# A nanobody against a recombinase catalytic domain

A lone arginine, set on a strand among acidic and hydrophobic neighbours, distinguished this site on the resolvase/invertase-type recombinase catalytic domain-containing protein from Zetaproteobacteria. However plausible, the structures and binding effects described here were computed, never measured.

Target sequence: MLRPAFTQHLADTLLAGKHVNLISPHGRGRRQTLLDLETLLDDVVVRKIDLKREQNKWQSWLEDTLILSVQVIVIIHNFDVYFRSTIELDLERLSQQNNLTFLCIVEHEITHNVYSVQSIILPL

Starting nanobody (VHH): EVQLQASGGGLVQAGGSLRLSCAASRSIFSDYYNGWYRQAPGKQRELVASITKKGTTNYPDSVKGRFAISRDNAENTVYLQMNSLKPEDTAVYYCNTISSKGRDFWGQGTQVTVSS

A model of the two together, with the target as the first chain:
Amino acid sequence: MLRPAFTQHLADTLLAGKHVNLISPHGRGRRQTLLDLETLLDDVVVRKIDLKREQNKWQSWLEDTLILSVQVIVIIHNFDVYFRSTIELDLERLSQQNNLTFLCIVEHEITHNVYSVQSIILPL
Amino acid sequence: EVQLQASGGGLVQAGGSLRLSCAASRSIFSDYYNGWYRQAPGKQRELVASITKKGTTNYPDSVKGRFAISRDNAENTVYLQMNSLKPEDTAVYYCNTISSKGRDFWGQGTQVTVSS
Repeated sequence: MLRPAFTQHLADTLLAGKHVNLISPHGRGRRQTLLDLETLLDDVVVRKIDLKREQNKWQSWLEDTLILSVQVIVIIHNFDVYFRSTIELDLERLSQQNNLTFLCIVEHEITHNVYSVQSIILPL
Repeated sequence: EVQLQASGGGLVQAGGSLRLSCAASRSIFSDYYNGWYRQAPGKQRELVASITKKGTTNYPDSVKGRFAISRDNAENTVYLQMNSLKPEDTAVYYCNTISSKGRDFWGQGTQVTVSS
């Protein structure tokens, strides 16, 4: 595991139902840290979407996720590309549901979030 | 591909019991999340029981103590035991499974009707 203490803290935060923006500047090994995170999230439903590749599927993907109604940790890649879109408004509405916890992957801090979210910086 | 077959619904008197079954087309349940859901006419589909990969169960307050989810990995089957049934439990019941990669599979519904 590349960053065991950091990754465990991130996992604990998400499992506690706290929404996170993971600030991951390019080239910091985010891929391995997210793979390691998923090994710590081994008994909860994890669903992932990459907005650069799958933005046109957002509505159907979101509806499919909401139907589950169980605890779901949702990992949204490339969220900063679509900041201030209808996607952010959907997250605001959904952040009030007890069963969804968002991990939004961004390259730079987002300062105008419309819902309660913690910013966590991926360390060197 | 996973195919799910839900069965065991029917008409039952209030206070009675039913056991629903959800059979999978292949052995998957030890690695998967499983759930039972219901939808009454004019209402949204709601979760009534879930069991995690490690066997942790969860129930909403409306059915807690009356419903029990279980899994038989040898038979590739998930069950919902429903006891002390009430007319408000009348709905179409659905089962699902969710893979480790987050892909979900749904069975066809089975009707449960509880008469007063």

Numbering ran sequentially along each chain, without an antibody scheme. The binder's CDR2 met the target's acidic loop at Asp42 and Asp43, while CDR3 reached the target's Val45, Arg47 and helical Leu68. Tyr33 of CDR1 lay against the target's Val45 and Val70. Each variant was built on and compared with the reference, the best design so far, initially this starting nanobody.

## The CDRs across the target's loops and strand

Y33R/K53E/G102L had a strongly negative predicted binding outlook. In the reference, Tyr33 covered the target's valines, and the backbones of Lys53 in CDR2 and Gly102 in CDR3 hydrogen-bonded to the target's Asp43 and Arg47, respectively. The variant had no reliable bound structure. Charge beside valines and acid beside acid were both possible liabilities.

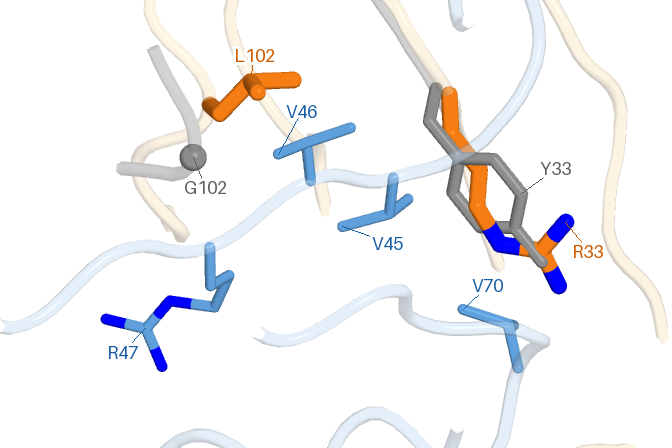
Y33R and G102L overlaid on the reference pose near target Val45, Val46, Arg47 and Val70, with old side chains gray, new ones orange and target residues blue. Each close-up shows one of several predicted models, with close polar atoms joined by dashes; the text counts only contacts that most of the models share.

For T52D/K53F/D104E, the computed call was far worse. Thr52 in CDR2 had hydrogen-bonded to the target's Asp43, and Asp104 in CDR3 had rested against the target's Leu68. The variant could not be placed with confidence, so repulsion between the new Asp52 and the acidic loop remained an inference.

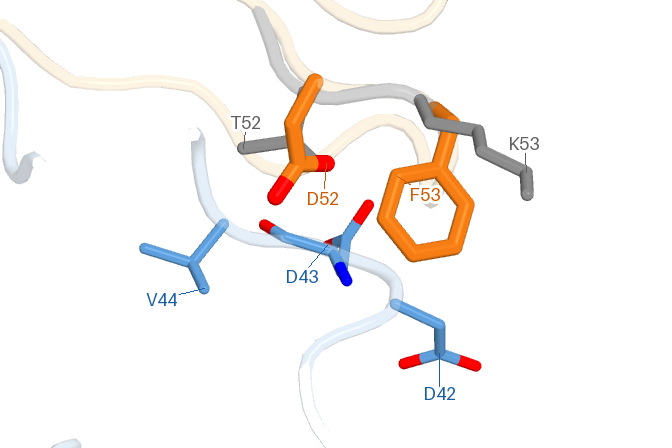
K53F and T52D overlaid on the reference pose, with target Asp42, Asp43 and Val44.

The interface after K53F/I98S/D104E was predicted to be much less stable. Ile98 in CDR3 had spanned the target's Val45 and Leu68, which a small, polar serine would probably cover poorly. No dependable complex emerged, and the three effects could not be separated.

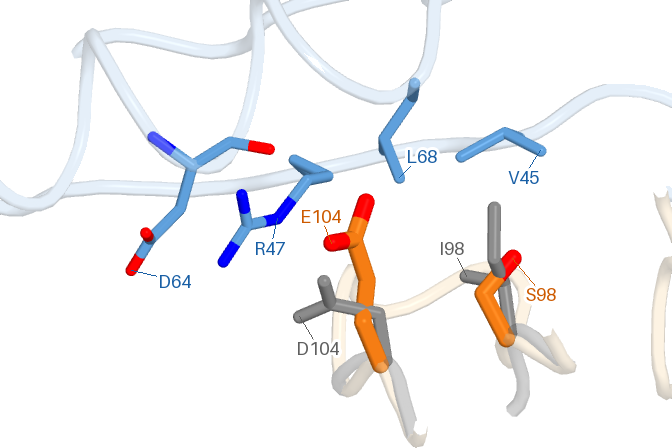
D104E and I98S overlaid on the reference pose, with target Val45, Arg47, Asp64 and Leu68.

Carrying Y33F/S50N/I98V, the nanobody was expected to bind far more weakly than the reference. It lost a hydroxyl at position 33 and a methyl group at 98, both facing hydrophobic target residues, while Ser50 in CDR2, which had grazed the target's Val70, grew larger. Though modest individually, together these changes left the binding mode uncertain.

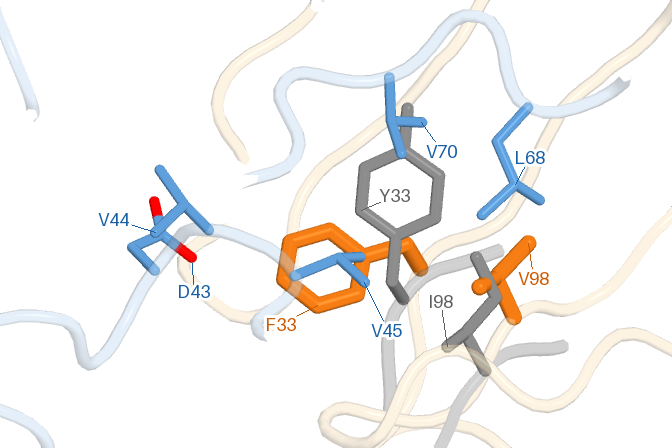
Y33F and I98V, with target Asp43, Val44, Val45, Leu68 and Val70.

The modelled outlook for S50T/T52V/G102K was strongly negative. Valine lacked the hydroxyl that the binder's Thr52 had offered the target's Asp43, and Lys102 would bring positive charge near the target's Arg47. No trustworthy pose was available to confirm either explanation.

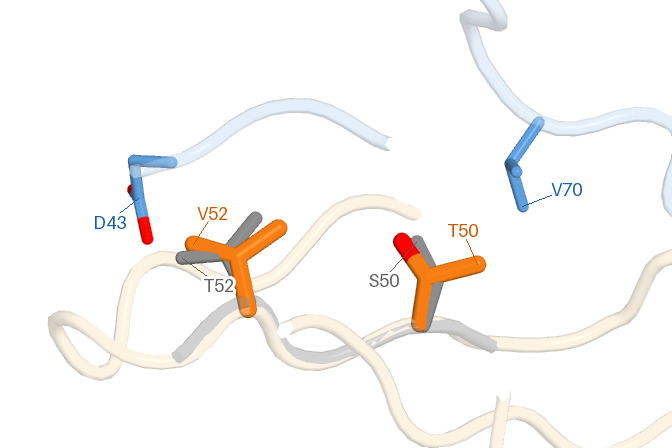
T52V and S50T overlaid on the reference pose, with target Asp43 and Val70.

For Y33M/K54R/S100I, the computed call was far better, and this variant became the reference. Met33 kept tyrosine's packing against the target's Val45 and Val70. Arg54 in CDR2 kept lysine's salt bridge to the target's Asp42, along with its packing and backbone hydrogen bond to Asp43. In CDR3, Ser100 had lacked a steady partner, whereas Ile100 made a backbone hydrogen bond to the target's Arg47.

Nearby, Arg47 gained a salt bridge with the binder's Asp104 and a hydrogen bond from the backbone of Ser99, while losing that from Gly102. The binder's Ile98 also reached the target's Val70. This suggested that CDR3 had settled more favorably, although no single mutation could take the credit.

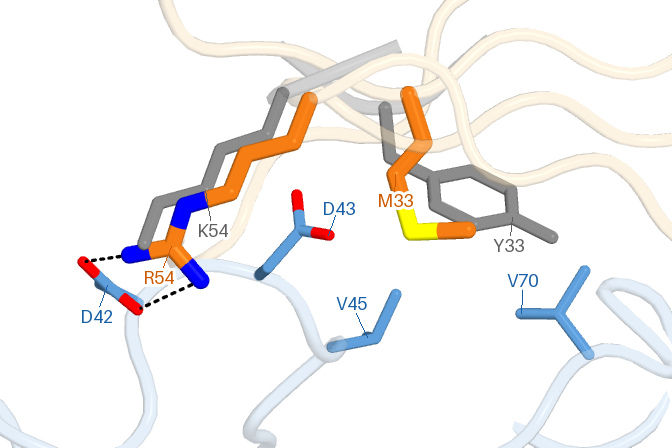
Y33M and K54R, with target Asp42, Asp43, Val45 and Val70.

## Around the target's aspartates and Arg47

After K53F alone, the interface was predicted to be much less stable. The binder's Lys53 had hydrogen-bonded to the backbone of the target's Asp42 and, through its own backbone, to Asp43. Phenylalanine gave no convincing complex, perhaps because an uncharged ring offered little to this acidic loop.

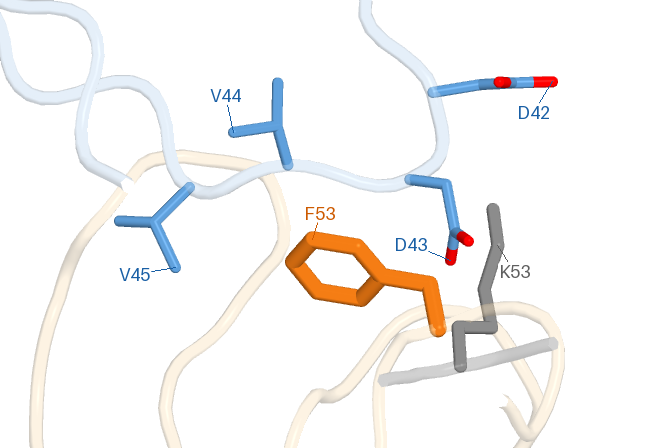
K53F, with target Asp42, Asp43, Val44 and Val45.

Carrying S99F, the nanobody was expected to bind more strongly, and the mutation joined the reference. Position 99 kept its backbone hydrogen bond to the target's Arg47, and no contact of the ring explained the gain. Elsewhere in the binder, Lys53 gained a salt bridge to the target's Asp42, Ile100 packed against Asp43 and Gly102 regained its bond to Arg47, while framework Trp106 lost contact with the target's Ile67. The benefit may therefore have been indirect, through loop shape.

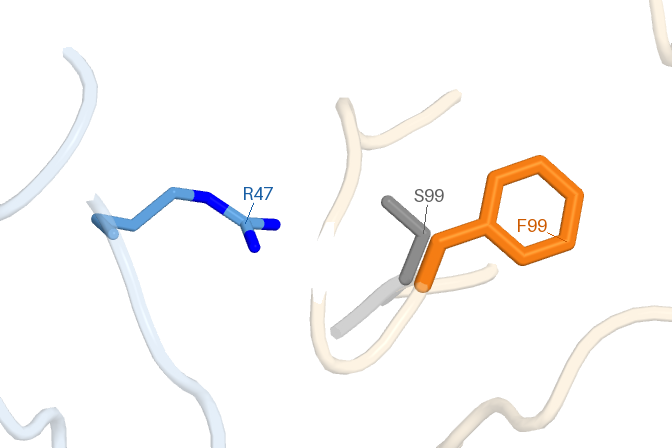
S99F, with target Arg47.

D104E had a strongly negative predicted outlook. The binder's Asp104 had paired with the target's Arg47 while lying against Leu68. Glutamate preserved the charge, yet the bound arrangement became uncertain, suggesting that side-chain length mattered here.

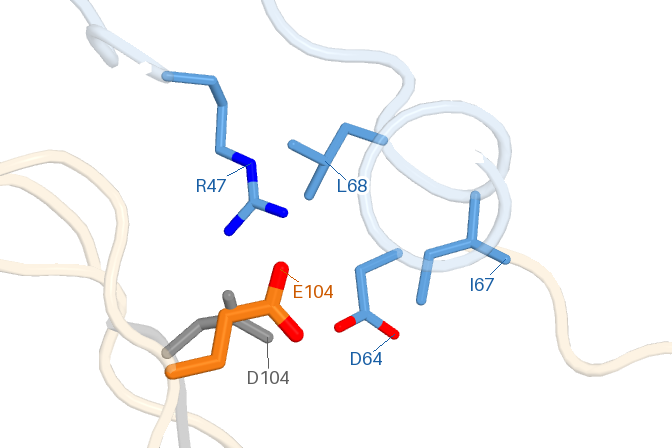
D104E, with target Arg47, Asp64, Ile67 and Leu68.

The computed call on T52D alone was far worse. The binder's threonine had both touched and hydrogen-bonded to the target's Asp43, whereas aspartate yielded no reliable pose. Replacing a hydrogen-bond donor with a carboxylate probably set like charges against each other.

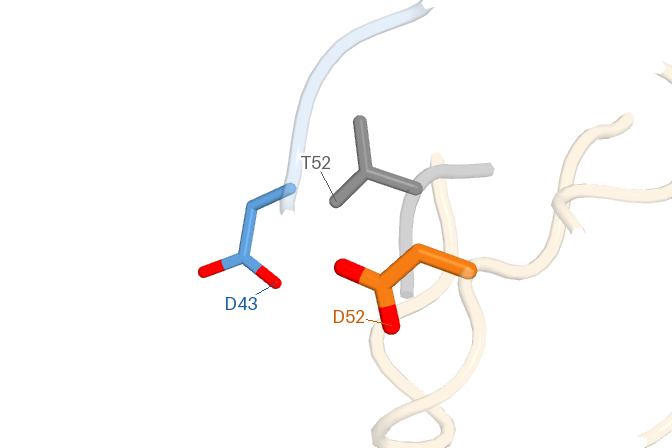
T52D, with target Asp43.

The modelled interface after R54N/G102Q/D104W was much less stable. Asn54 still contacted the target's Asp43 but lost the salt bridge to Asp42. Trp104 lay against the target's Asp64 and Leu68 without pairing with Arg47, and Gln102 gave up the backbone bond to that arginine, merely brushing the target's Val46. The binder's Ile98, Phe99 and Ile100 also lost their respective contacts with Val45, Arg47 and Asp43. Aromatic bulk apparently could not make up for these losses.

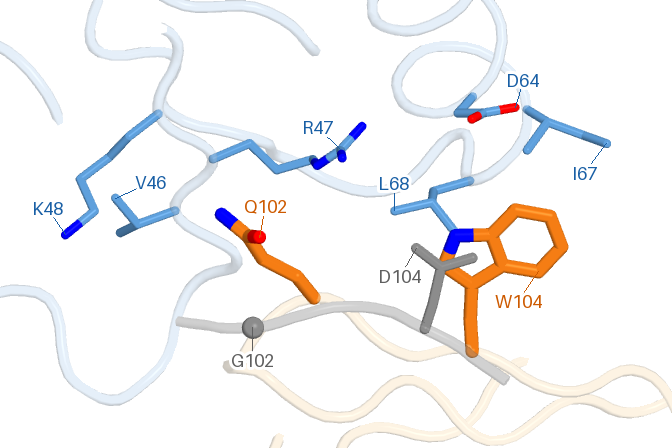
D104W and G102Q, with target Val46, Arg47, Lys48, Asp64, Ile67 and Leu68.

## CDR3, CDR2 and the patch around the target's Leu68

With S50K/I98Y/G102A, the nanobody was expected to bind far more weakly. Every replacement added bulk: at Ser50 beside the target's Val70, at Ile98 against its Val45 and Leu68, and at Gly102 beside its Arg47. Crowding was a reasonable guess, but the variant could not be positioned reliably.

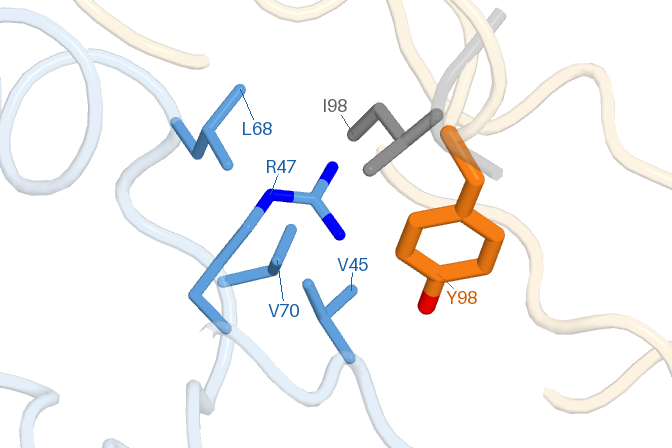
I98Y overlaid on the reference pose, with target Val45, Arg47, Leu68 and Val70.

The predicted outlook for I98V alone was negative. Valine still packed against the target's Val45 and Leu68, though perhaps less snugly. The binder's Lys53 also lost its salt bridge to the target's Asp42, a change that the local contacts did not explain.

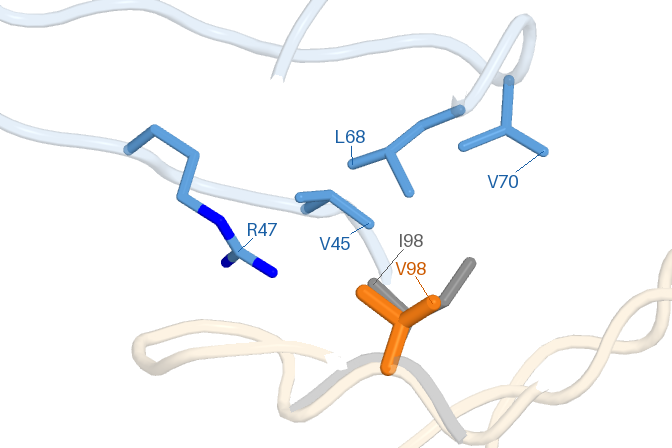
I98V, with target Val45, Arg47, Leu68 and Val70.

For R54Y/N96D/K101R, the computed call was far worse. In CDR3, Asn96 had only skimmed the target's Leu68, and Lys101 had leaned on its Glu38. No credible complex was found. Tyrosine could not reproduce Arg54's salt bridge to the target's Asp42, and a new charge near Leu68 may have added to the cost.

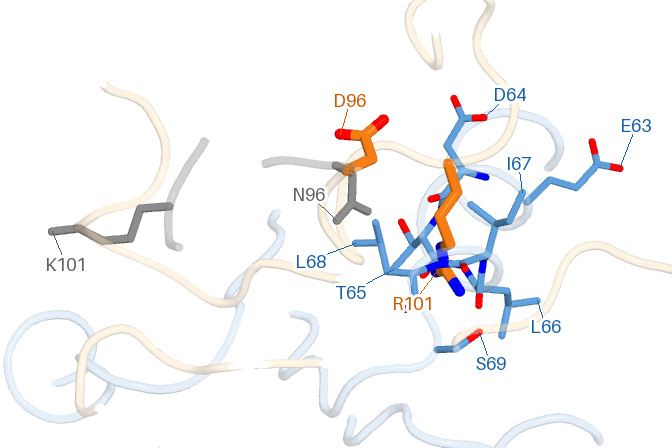
K101R and N96D overlaid on the reference pose, with target residues Glu63 through Ser69.

After R54E/I98R/F99D, the interface was predicted to be much less stable. The mutations reversed the charge facing the target's Asp42, put a charge at its hydrophobic Val45 and Leu68, and removed the phenylalanine whose backbone held its Arg47. Any of these could have contributed, and the new contacts remained unresolved.

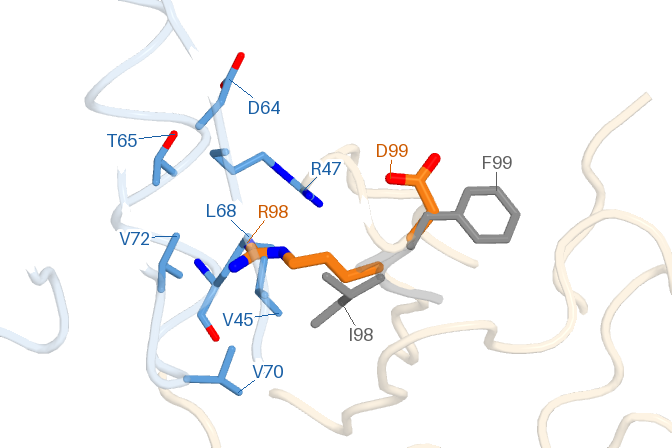
I98R and F99D overlaid on the reference pose, with target residues including Val45, Arg47, Asp64 and Leu68.

Carrying T52A/G102T/D104P, the nanobody was expected to bind far more weakly than the reference. Alanine lacked the hydroxyl for the target's Asp43, and proline lacked the charge for its Arg47. Threonine might also have restricted the backbone where Gly102 had bonded to that arginine, but no well-defined pose emerged to show this.

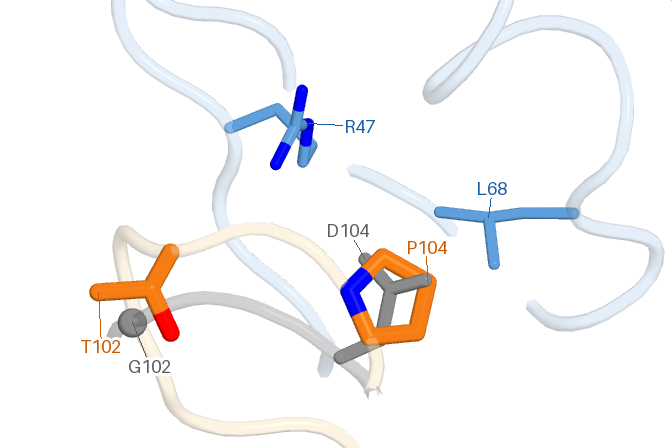
D104P and G102T, with target Arg47 and Leu68.

## The whole interface

The best design carried Y33M/K54R/S99F/S100I and was predicted to bind far better than the starting nanobody, with a confidently modelled interface.

Final sequence: EVQLQASGGGLVQAGGSLRLSCAASRSIFSDYMNGWYRQAPGKQRELVASITKRGTTNYPDSVKGRFAISRDNAENTVYLQMNSLKPEDTAVYYCNTIFIKGRDFWGQGTQVTVSS

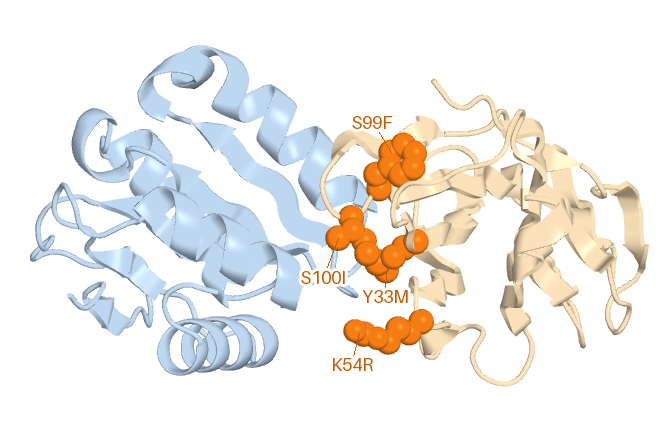
The final complex, with the target pale blue, the binder pale orange and the side chains changed from the start as orange spheres.

At the target's Asp42 and Asp43, the predictions favored a small hydrogen-bond donor at binder position 52 and positive side chains at 53 and 54. At the target's Arg47, they favored aspartate at binder position 104 and a CDR3 offering backbone hydrogen bonds from Phe99, Ile100 and Gly102. The target's Val45, Leu68 and Val70 were best covered by the binder's hydrophobic Met33 and Ile98, supported by the unchanged framework residues Tyr37 and Leu47. Met33, Arg54 and Ile100 were favored as a group, their separate contributions unknown.

The clearest things to avoid, judging from single mutations, were an acid at binder position 52, phenylalanine at 53, the longer glutamate at 104 and, less severely, the smaller valine at 98. Every replacement of Gly102 also fared badly, though always alongside other mutations. Overall, the predictions favored matching this target in side-chain size as well as charge.